A tyrosine on one of the target's loops, next to an aspartate, is the landmark of this site, and nearby strands contribute a tryptophan and several charged side chains. The target is a DUF6265 domain-containing protein from Sphingomonadales, possibly just one domain of it, and the binder is a 65-residue helical miniprotein.

Target sequence: MKAFLALAAAALLAAASPAAKVDDLAWMAGQWSREEGGRWTEESWTGPRGGAMLGHSRSGAGEKLREFEYLRIAADADGVPTYYAQPGGRAPVPFRLVRHDGTSATFENPAHDYPQRIVYVRDGDTLTATISAIDGSQATGWTFQRR

Starting binder: MNKYFEKYLKMFLEFLERMGLSDEEREVAIEAFEELMEEDGDYDDESDAFQLFAQALRKMREALQ

Computed backbone of the complex, before any changes:
């Protein structure tokens, strides 16, 4: 008789999670900014519409623009929400959504040189973006306030 | 001029070792890093260093297109 194993098996039942959708990332929408010592960074996201969120980032110092990116989140060919970065408006680099909840999202591309992981976390009017290698090492990030 | 140049260059070379870059890609990345260090002298921690490294890689990819 295997009463011990039957009890342990019953305790491990879990509900399946629904497939992620771009609409699940609506909490990222807004105008986000950070300024420190004359250096500034801005990030902007539309809410989801038509299965896509569009955005951009730009950074600089004083009156000088140093860099910008066009951004979007949309489903890839397999239906997975995917973060597309276009540094300087050039060819898109995709990062697939690998986990999320109501206030956080992790996007990854293990084949990219750097970054390989992008994490957003929202806490009220604060948005934190972190980039890193795939294992979380070599991390750097920004804490933005909502405008 | 940047007082952290030798430190950040050493960190950048170690950073590049993980990338599997061609000799040309590595050379262009180092040149991009040096240009960025000349333009901005206010880096003072490892978080800022990796932002600089990401910029250098983007410039390298742009230059080789």
């Amino acid at each position: 008789m295997k009463a011990f194993l039957a009890l342990a098996a019953a305790a491990l039942l879990a509900a399946a999670s629904p497939a992620a959708k771009v609409d699940d990332l609506a909490w990222m929408a807004g105008q986000w900014s950070r300024e420190e010592g004359g250096r500034w960074t801005e990030e902007s996201w539309t809410g989801p519409r038509g299965g896509a969120m569009l955005g951009h980032s730009r950074s600089g110092a004083g009156e000088k623009l140093r860099e910008f990116e066009y951004l979007r989140i949309a489903a890839d060919a397999d239906g997975v929400p995917t973060y597309y970065a276009q540094p300087g408006g050039r060819a898109p680099v995709p990062f697939r959504l690998v986990r999320h909840d109501g206030t956080s999202a992790t996007f990854e591309n293990p084949a990219h040189d750097y970054p390989q992981r992008i994490v957003y976390v929202r806490d009220g009017d604060t948005l934190t973006a972190t980039i890193s290698a795939i294992d979380g090492s070599q991390a750097t990030g920004w804490t933005f306030q909502r405008r | 001029m940047n007082k952290y140049f030798e430190k950040y260059l050493k960190m950048f070379l170690e950073f590049l070792e993980r990338m599997g870059l061609s000799d040309e890609e590595r050379e262009v990345a180092i040149e991009a890093f040096e240009e960025l260090m000349e333009e901005d002298g206010d880096y003072d921690d490892e978080s800022d260093a990796f932002q600089l490294f990401a910029q250098a890689l983007r410039k390298m990819r742009e230059a080789l297109q």

All structures and outcomes here come from a prediction model, so real binding may differ. Each candidate adds mutations to the template, the best binder so far, and mutated positions always belong to the binder.

At the start, the binder's first helix lays F15, R18 and M19 against the target's D113, Y114 and Q138, while D40 in the second helix pairs with the target's R39 and R66. The third helix runs from the target's T140 and W142, past Y114, to R90.

The first candidate changes F to T at position 15, Q to F at 51 and E to Y at 62, and is inferior by the score. The model cannot place it reliably. Threonine is a small substitute for the ring that rests on the target's Y114 and Q138, and tyrosine cannot form the salt bridge to the target's R90. Position 51, beside the target's W142, also loses its polar tip.

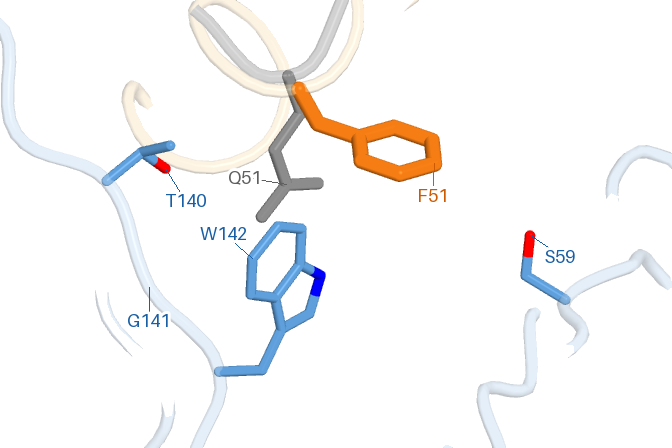
Q to F at position 51 near the target's T140 and W142, with the old side chain gray, the new one orange and target residues blue. Dashes in these pictures mark polar contacts in a single prediction; the text counts only contacts that most of the models share.

Changing F to H at position 15, R to N at 18 and R to N at 61 is predicted to diminish binding. No dependable pose emerges. In the template, R18 hydrogen-bonds to the target's Q138 and R61 pairs with the target's D113. Asparagine is shorter and uncharged, so it probably replaces neither well.

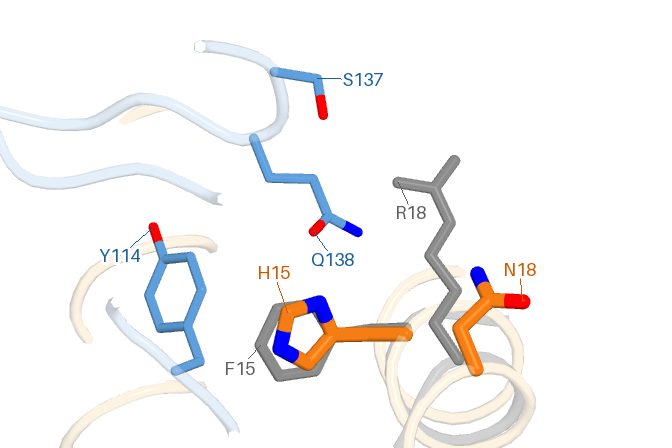
F to H at 15 and R to N at 18, overlaid on the template's pose by the target's Y114 and Q138.

With D to Y at position 40, R to N at 58 and R to Y at 61, the modelled interface deteriorates. Its geometry becomes uncertain. All these residues formed salt bridges, with the target's R39 and R66, E67, and D113 respectively, and the neutral replacements cannot. Their separate costs are unknown.

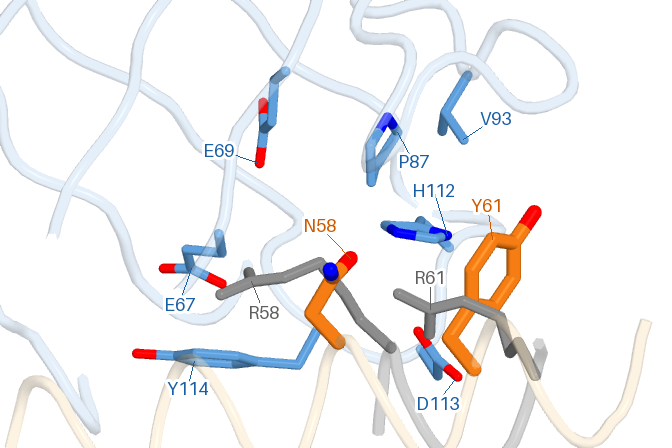
R to N at 58 and R to Y at 61, overlaid on the template's pose near the target's E67, P87 and D113.

The next candidate carries R to K at position 18, D to G at 44 and R to D at 58, and is superior by the score. Position 58 gives up the target's E67 and P87 and, with its charge reversed, pairs with the target's R90. The binder shifts, and its Y43 gains a hydrogen bond to the target's R66. K18 only grazes the target's Q138, and loop position 44 makes no lasting contact either way. The new charge pairing is a plausible source of the gain, and all three mutations enter the template.

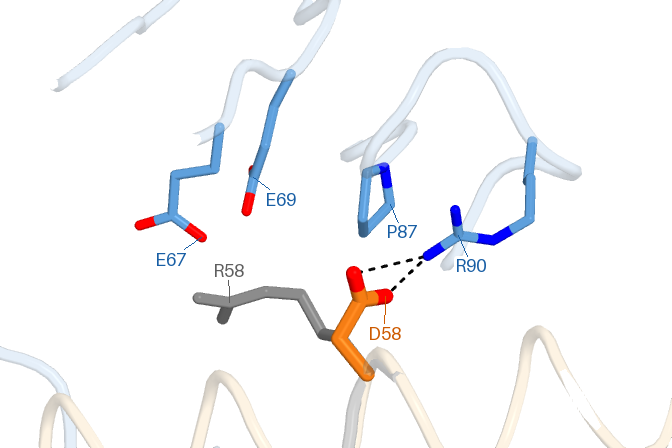
R to D at 58 among the target's E67, E69, P87 and R90.

Combining F to H at position 15, L to Y at 36 and R to Y at 61 makes the binder far less likely to bind, by the model. It has no trustworthy placement. L36 has no regular target contact, so suspicion falls on the more polar ring beside the target's Y114 and the lost charge opposite its D113.

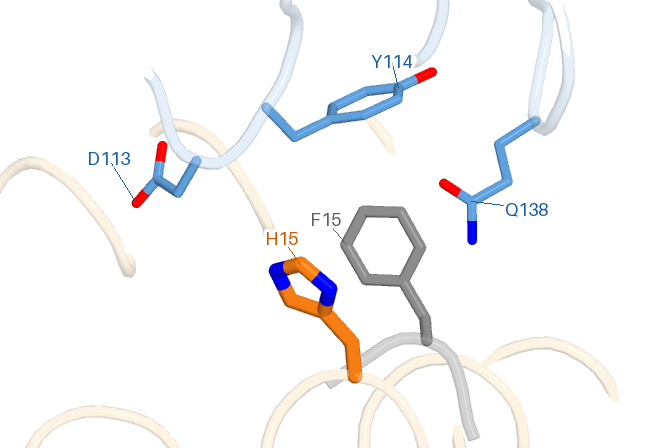
F to H at 15, overlaid on the template's pose beside the target's Y114 and Q138.

F to H at position 50, R to S at 61 and E to W at 62 are predicted to destabilize the complex greatly. The pose is unresolved. Histidine offers less nonpolar surface to the target's Q138 and T140, and the other mutations remove the charges facing the target's D113 and R90.

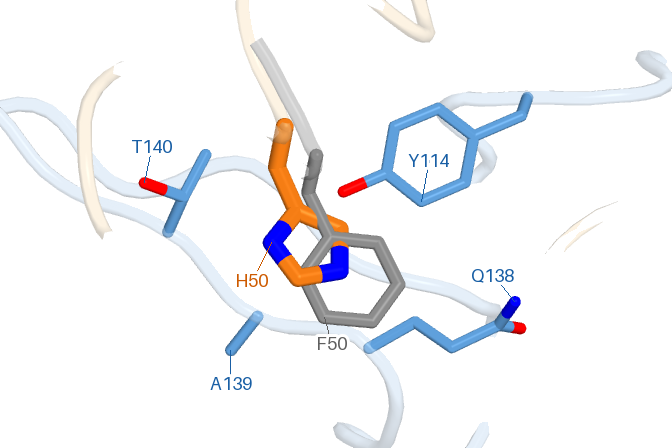
F to H at 50 near the target's Y114, Q138 and T140.

A candidate with M to L at position 19, Q to I at 51 and A to L at 54 is inferior by the score. L54 reaches the target's I131 as well as Y114, but L19 lets go of the target's D113. Isoleucine cannot make Q51's hydrogen bonds to the target's T140 and G141 backbone, and it leaves W142 to merely brush T41. The binder's Y43 and S47 also lose hydrogen bonds. These losses may outweigh the added hydrophobic contact.

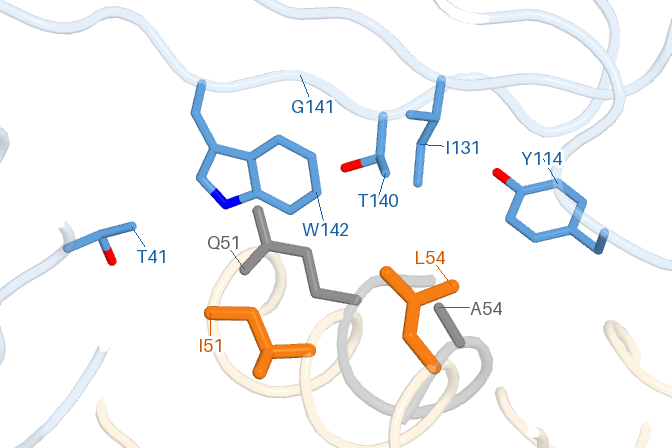
Q to I at 51 and A to L at 54, with the target's T41, Y114, I131, T140 and W142.

Mutating K to S at position 18, L to K at 36 and F to V at 50 is predicted to diminish binding sharply. The model finds no convincing arrangement. Positions 18 and 36 contribute little direct contact, which points tentatively to valine being too short to cover the target's Q138 and T140.

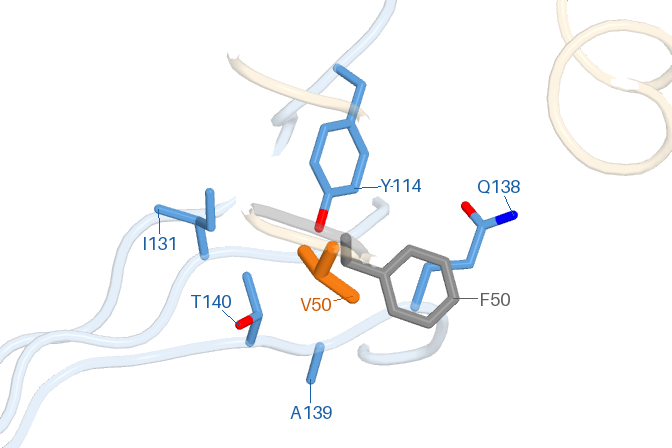
F to V at 50, overlaid on the template's pose by the target's Q138 and T140.

With A to L at position 54, Q to H at 55 and R to Y at 61, the modelled interface deteriorates badly. The binder cannot be positioned with any certainty. The mutations alter contacts with the target's Y114, E67 and D113 respectively. Every candidate lacking R61 has lost its pose, which suggests that this salt bridge matters, although it is never removed alone.

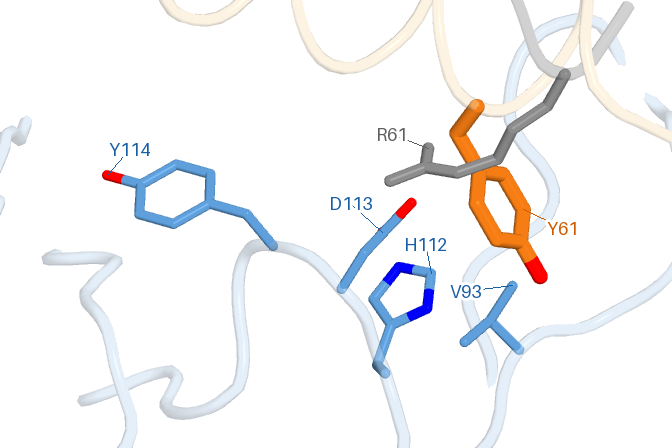
R to Y at 61, overlaid on the template's pose near the target's H112, D113 and Y114.

F to Y at position 15, L to R at 36 and A to T at 54 give a candidate far inferior by the score. Again the placement is unreliable. Positions 15 and 54 both touch the target's Y114 and both gain a hydroxyl, which is costly to bury without a partner. Arginine at 36 could also disturb the binder's own fold.

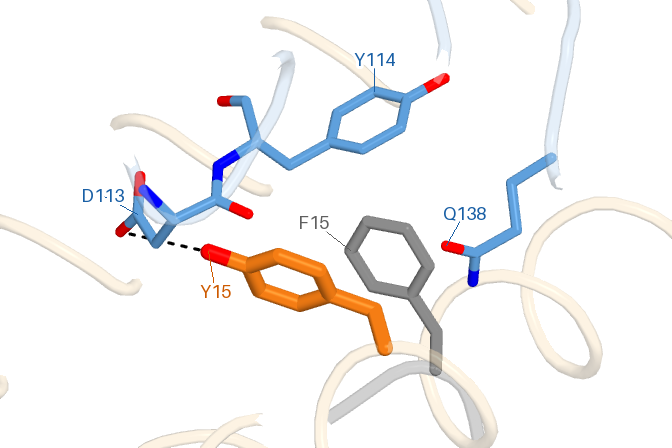
F to Y at 15 beside the target's D113, Y114 and Q138.

The combination of L to Y at position 21, S to P at 47 and F to Y at 50 is predicted to boost binding. Loop position 21, previously uninvolved, now lies against the target's D113 and hydrogen-bonds to it. P47 trades a backbone hydrogen bond to the target's T140 for contact with its R39, while Y50 keeps a ring on the target's Q138 and T140. The binder's E39 pairs with the target's K64, and the binder's Y43 moves from the target's R66 to its G38 and A61. The benefit may come from this wider footprint, and the candidate becomes the template.

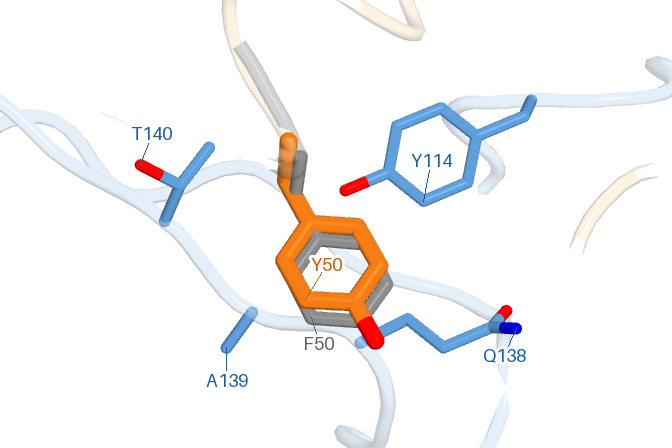
F to Y at 50 with the target's Y114, Q138 and T140.

Changing E to L at position 39, L to Y at 57 and D to N at 58 is predicted to destabilize the complex severely. No clear pose remains. Leucine cannot pair with the target's K64, and asparagine removes a negative charge near the target's P87 and R90. Tyrosine may also crowd the target's D113 and Y114, which L57 only skims.

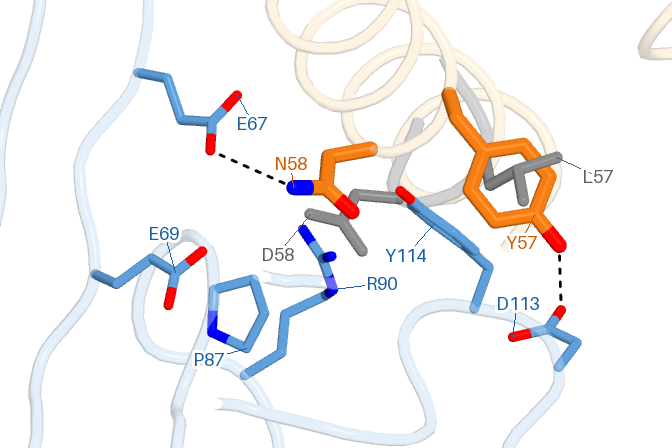
L to Y at 57 and D to N at 58 near the target's P87, R90, D113 and Y114.

With D to E at position 23, A to L at 54 and Q to R at 55, the modelled interface improves. L54 spans the target's Y114 and I131, a hydrophobic patch that alanine only partly reaches. R55 exchanges a hydrogen bond to the target's E67 for contact along R66 and E67, and position 23 stays out of the interface. The binder's M19 moves from the target's D113 onto Y114, A133 and Q138, while the salt bridge to the target's K64 disappears. L54 also appeared in two inferior candidates, so its value may depend on keeping the binder's M19, Q51 and R61. All three mutations join the template.

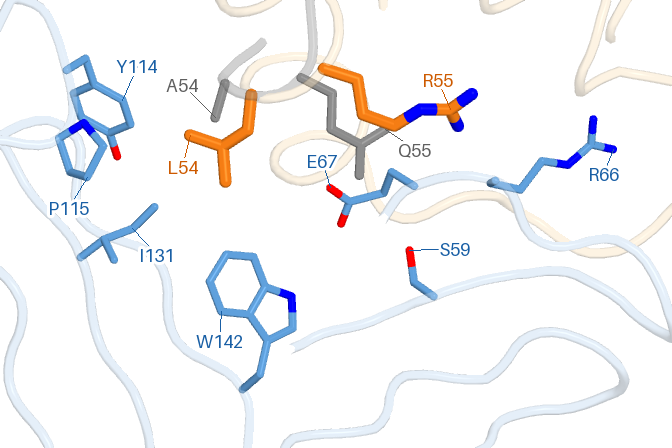
A to L at 54 and Q to R at 55, with the target's R66, E67, Y114 and I131.

F to N at position 15, L to M at 54 and L to I at 57 leave the binder much less likely to bind, by the model. It adopts a different pose. N15 still touches the target's Y114 and hydrogen-bonds to Q138, but M54 lies against the target's R90 and I57 makes no persistent contact. The hydrophobic cluster around the target's Y114 seems to have come apart.

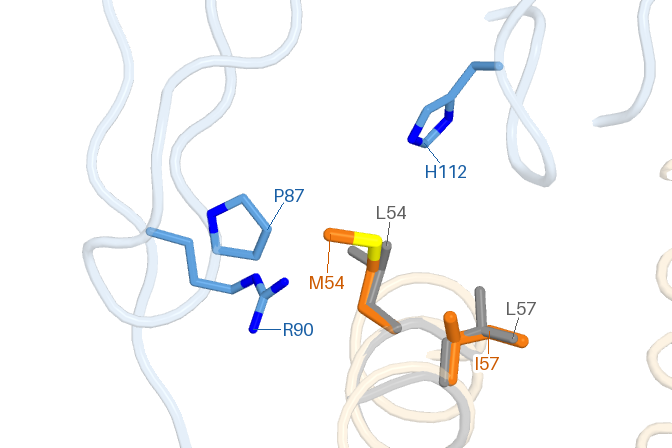
L to M at 54 and L to I at 57, with the old binder overlaid on the new pose near the target's P87, R90 and H112.

A candidate bearing D to P at position 40, D to F at 45 and Y to F at 50 is far inferior by the score. The model cannot settle its position. Proline removes the salt bridges to the target's R39 and R66 and may distort the second helix. Phenylalanine cannot reproduce D45's side-chain hydrogen bond to the backbone of the target's G38, or the one Y50 now makes to the target's Q138. Earlier templates tolerated F50, so the lost aspartates are the likelier cause.

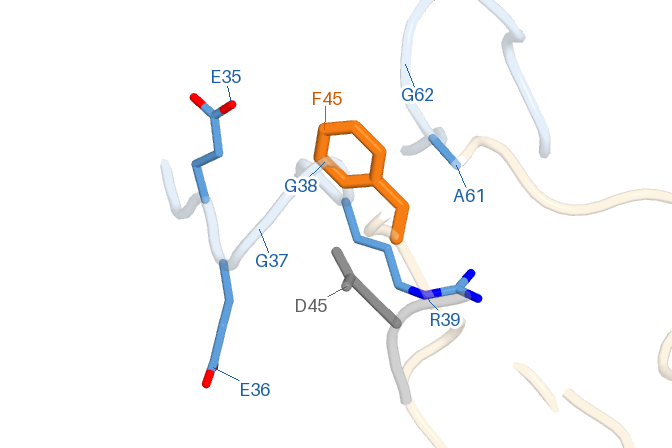
D to F at 45, overlaid on the template's pose by the target's G37, G38 and R39.

M to L at position 19, A to H at 32 and A to Q at 49 are predicted to diminish binding. Leucine keeps the target's Y114 and Q138 but loses A133, perhaps for lack of methionine's reach. Positions 32 and 49 have no stable target contact before or after, so the contacts cannot reveal their share.

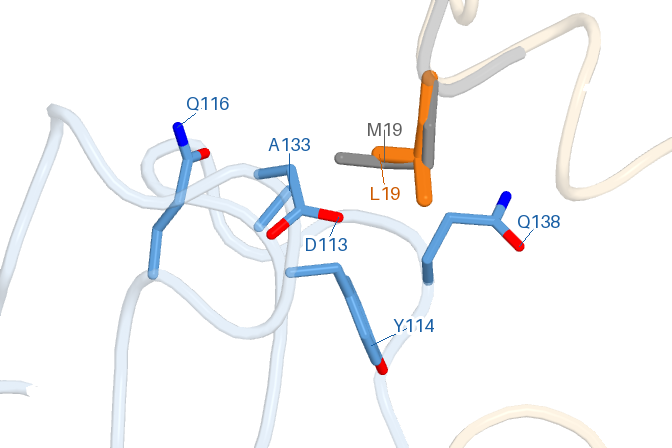
M to L at 19 near the target's Y114, A133 and Q138.

With M to A at position 19, Q to M at 51 and D to R at 58, the modelled interface deteriorates substantially. Alanine abandons the target's Y114, A133 and Q138. M51 stays on the target's W142 but drops the hydrogen bond to T41, and the binder's D48 loses its hold on that tryptophan. R58 swaps the target's R90 for E69, and R55 pairs with the target's E67, but these new salt bridges apparently do not compensate.

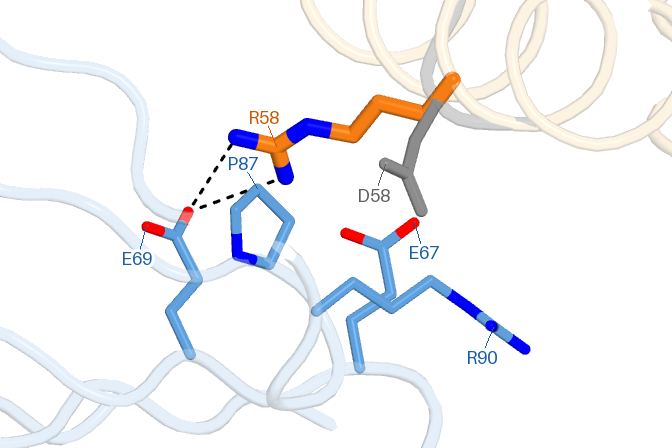
D to R at 58 among the target's E67, E69, P87 and R90.

The best design is therefore the template completed by E23, L54 and R55, which also carries K18, Y21, G44, P47, Y50 and D58. It is far superior to the start by the score, and the model is confident of its interface.

Final binder: MNKYFEKYLKMFLEFLEKMGYSEEEREVAIEAFEELMEEDGDYGDEPDAYQLFLRALDKMREALQ

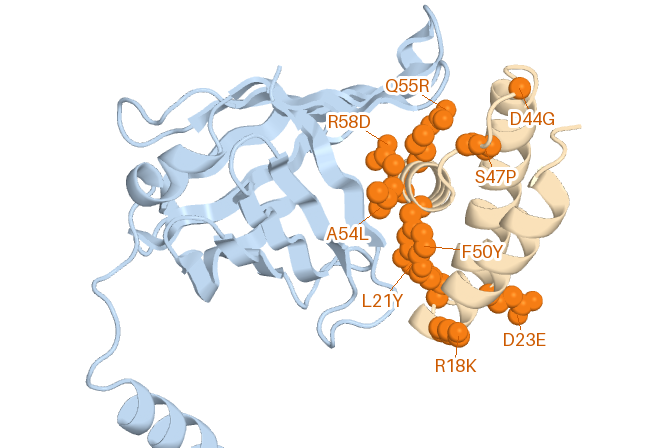
The final complex, with the target pale blue, the binder pale orange and side chains that differ from the start as orange spheres.

Because mutations always come in groups, the preference at any single position is an inference. The predictions favor surrounding the target's Y114 with hydrophobic binder side chains: phenylalanine at 15, a long methionine at 19, an aromatic ring at 50, and leucines at 54 and 57. Around this core they favor matched polar partners, with the binder's R61 and Y21 on the target's D113, D58 on its R90, and D40 on its R39 and R66. A glutamine at 51 suits the target's T41 and W142, R55 lies along the target's R66 and E67, and the binder's Y43, D45 and P47 gather around the target's R39.

The predictions disfavor shrinking the core residues, placing polar groups at 15, making 51 purely hydrophobic, and removing the charge at 40 or 61.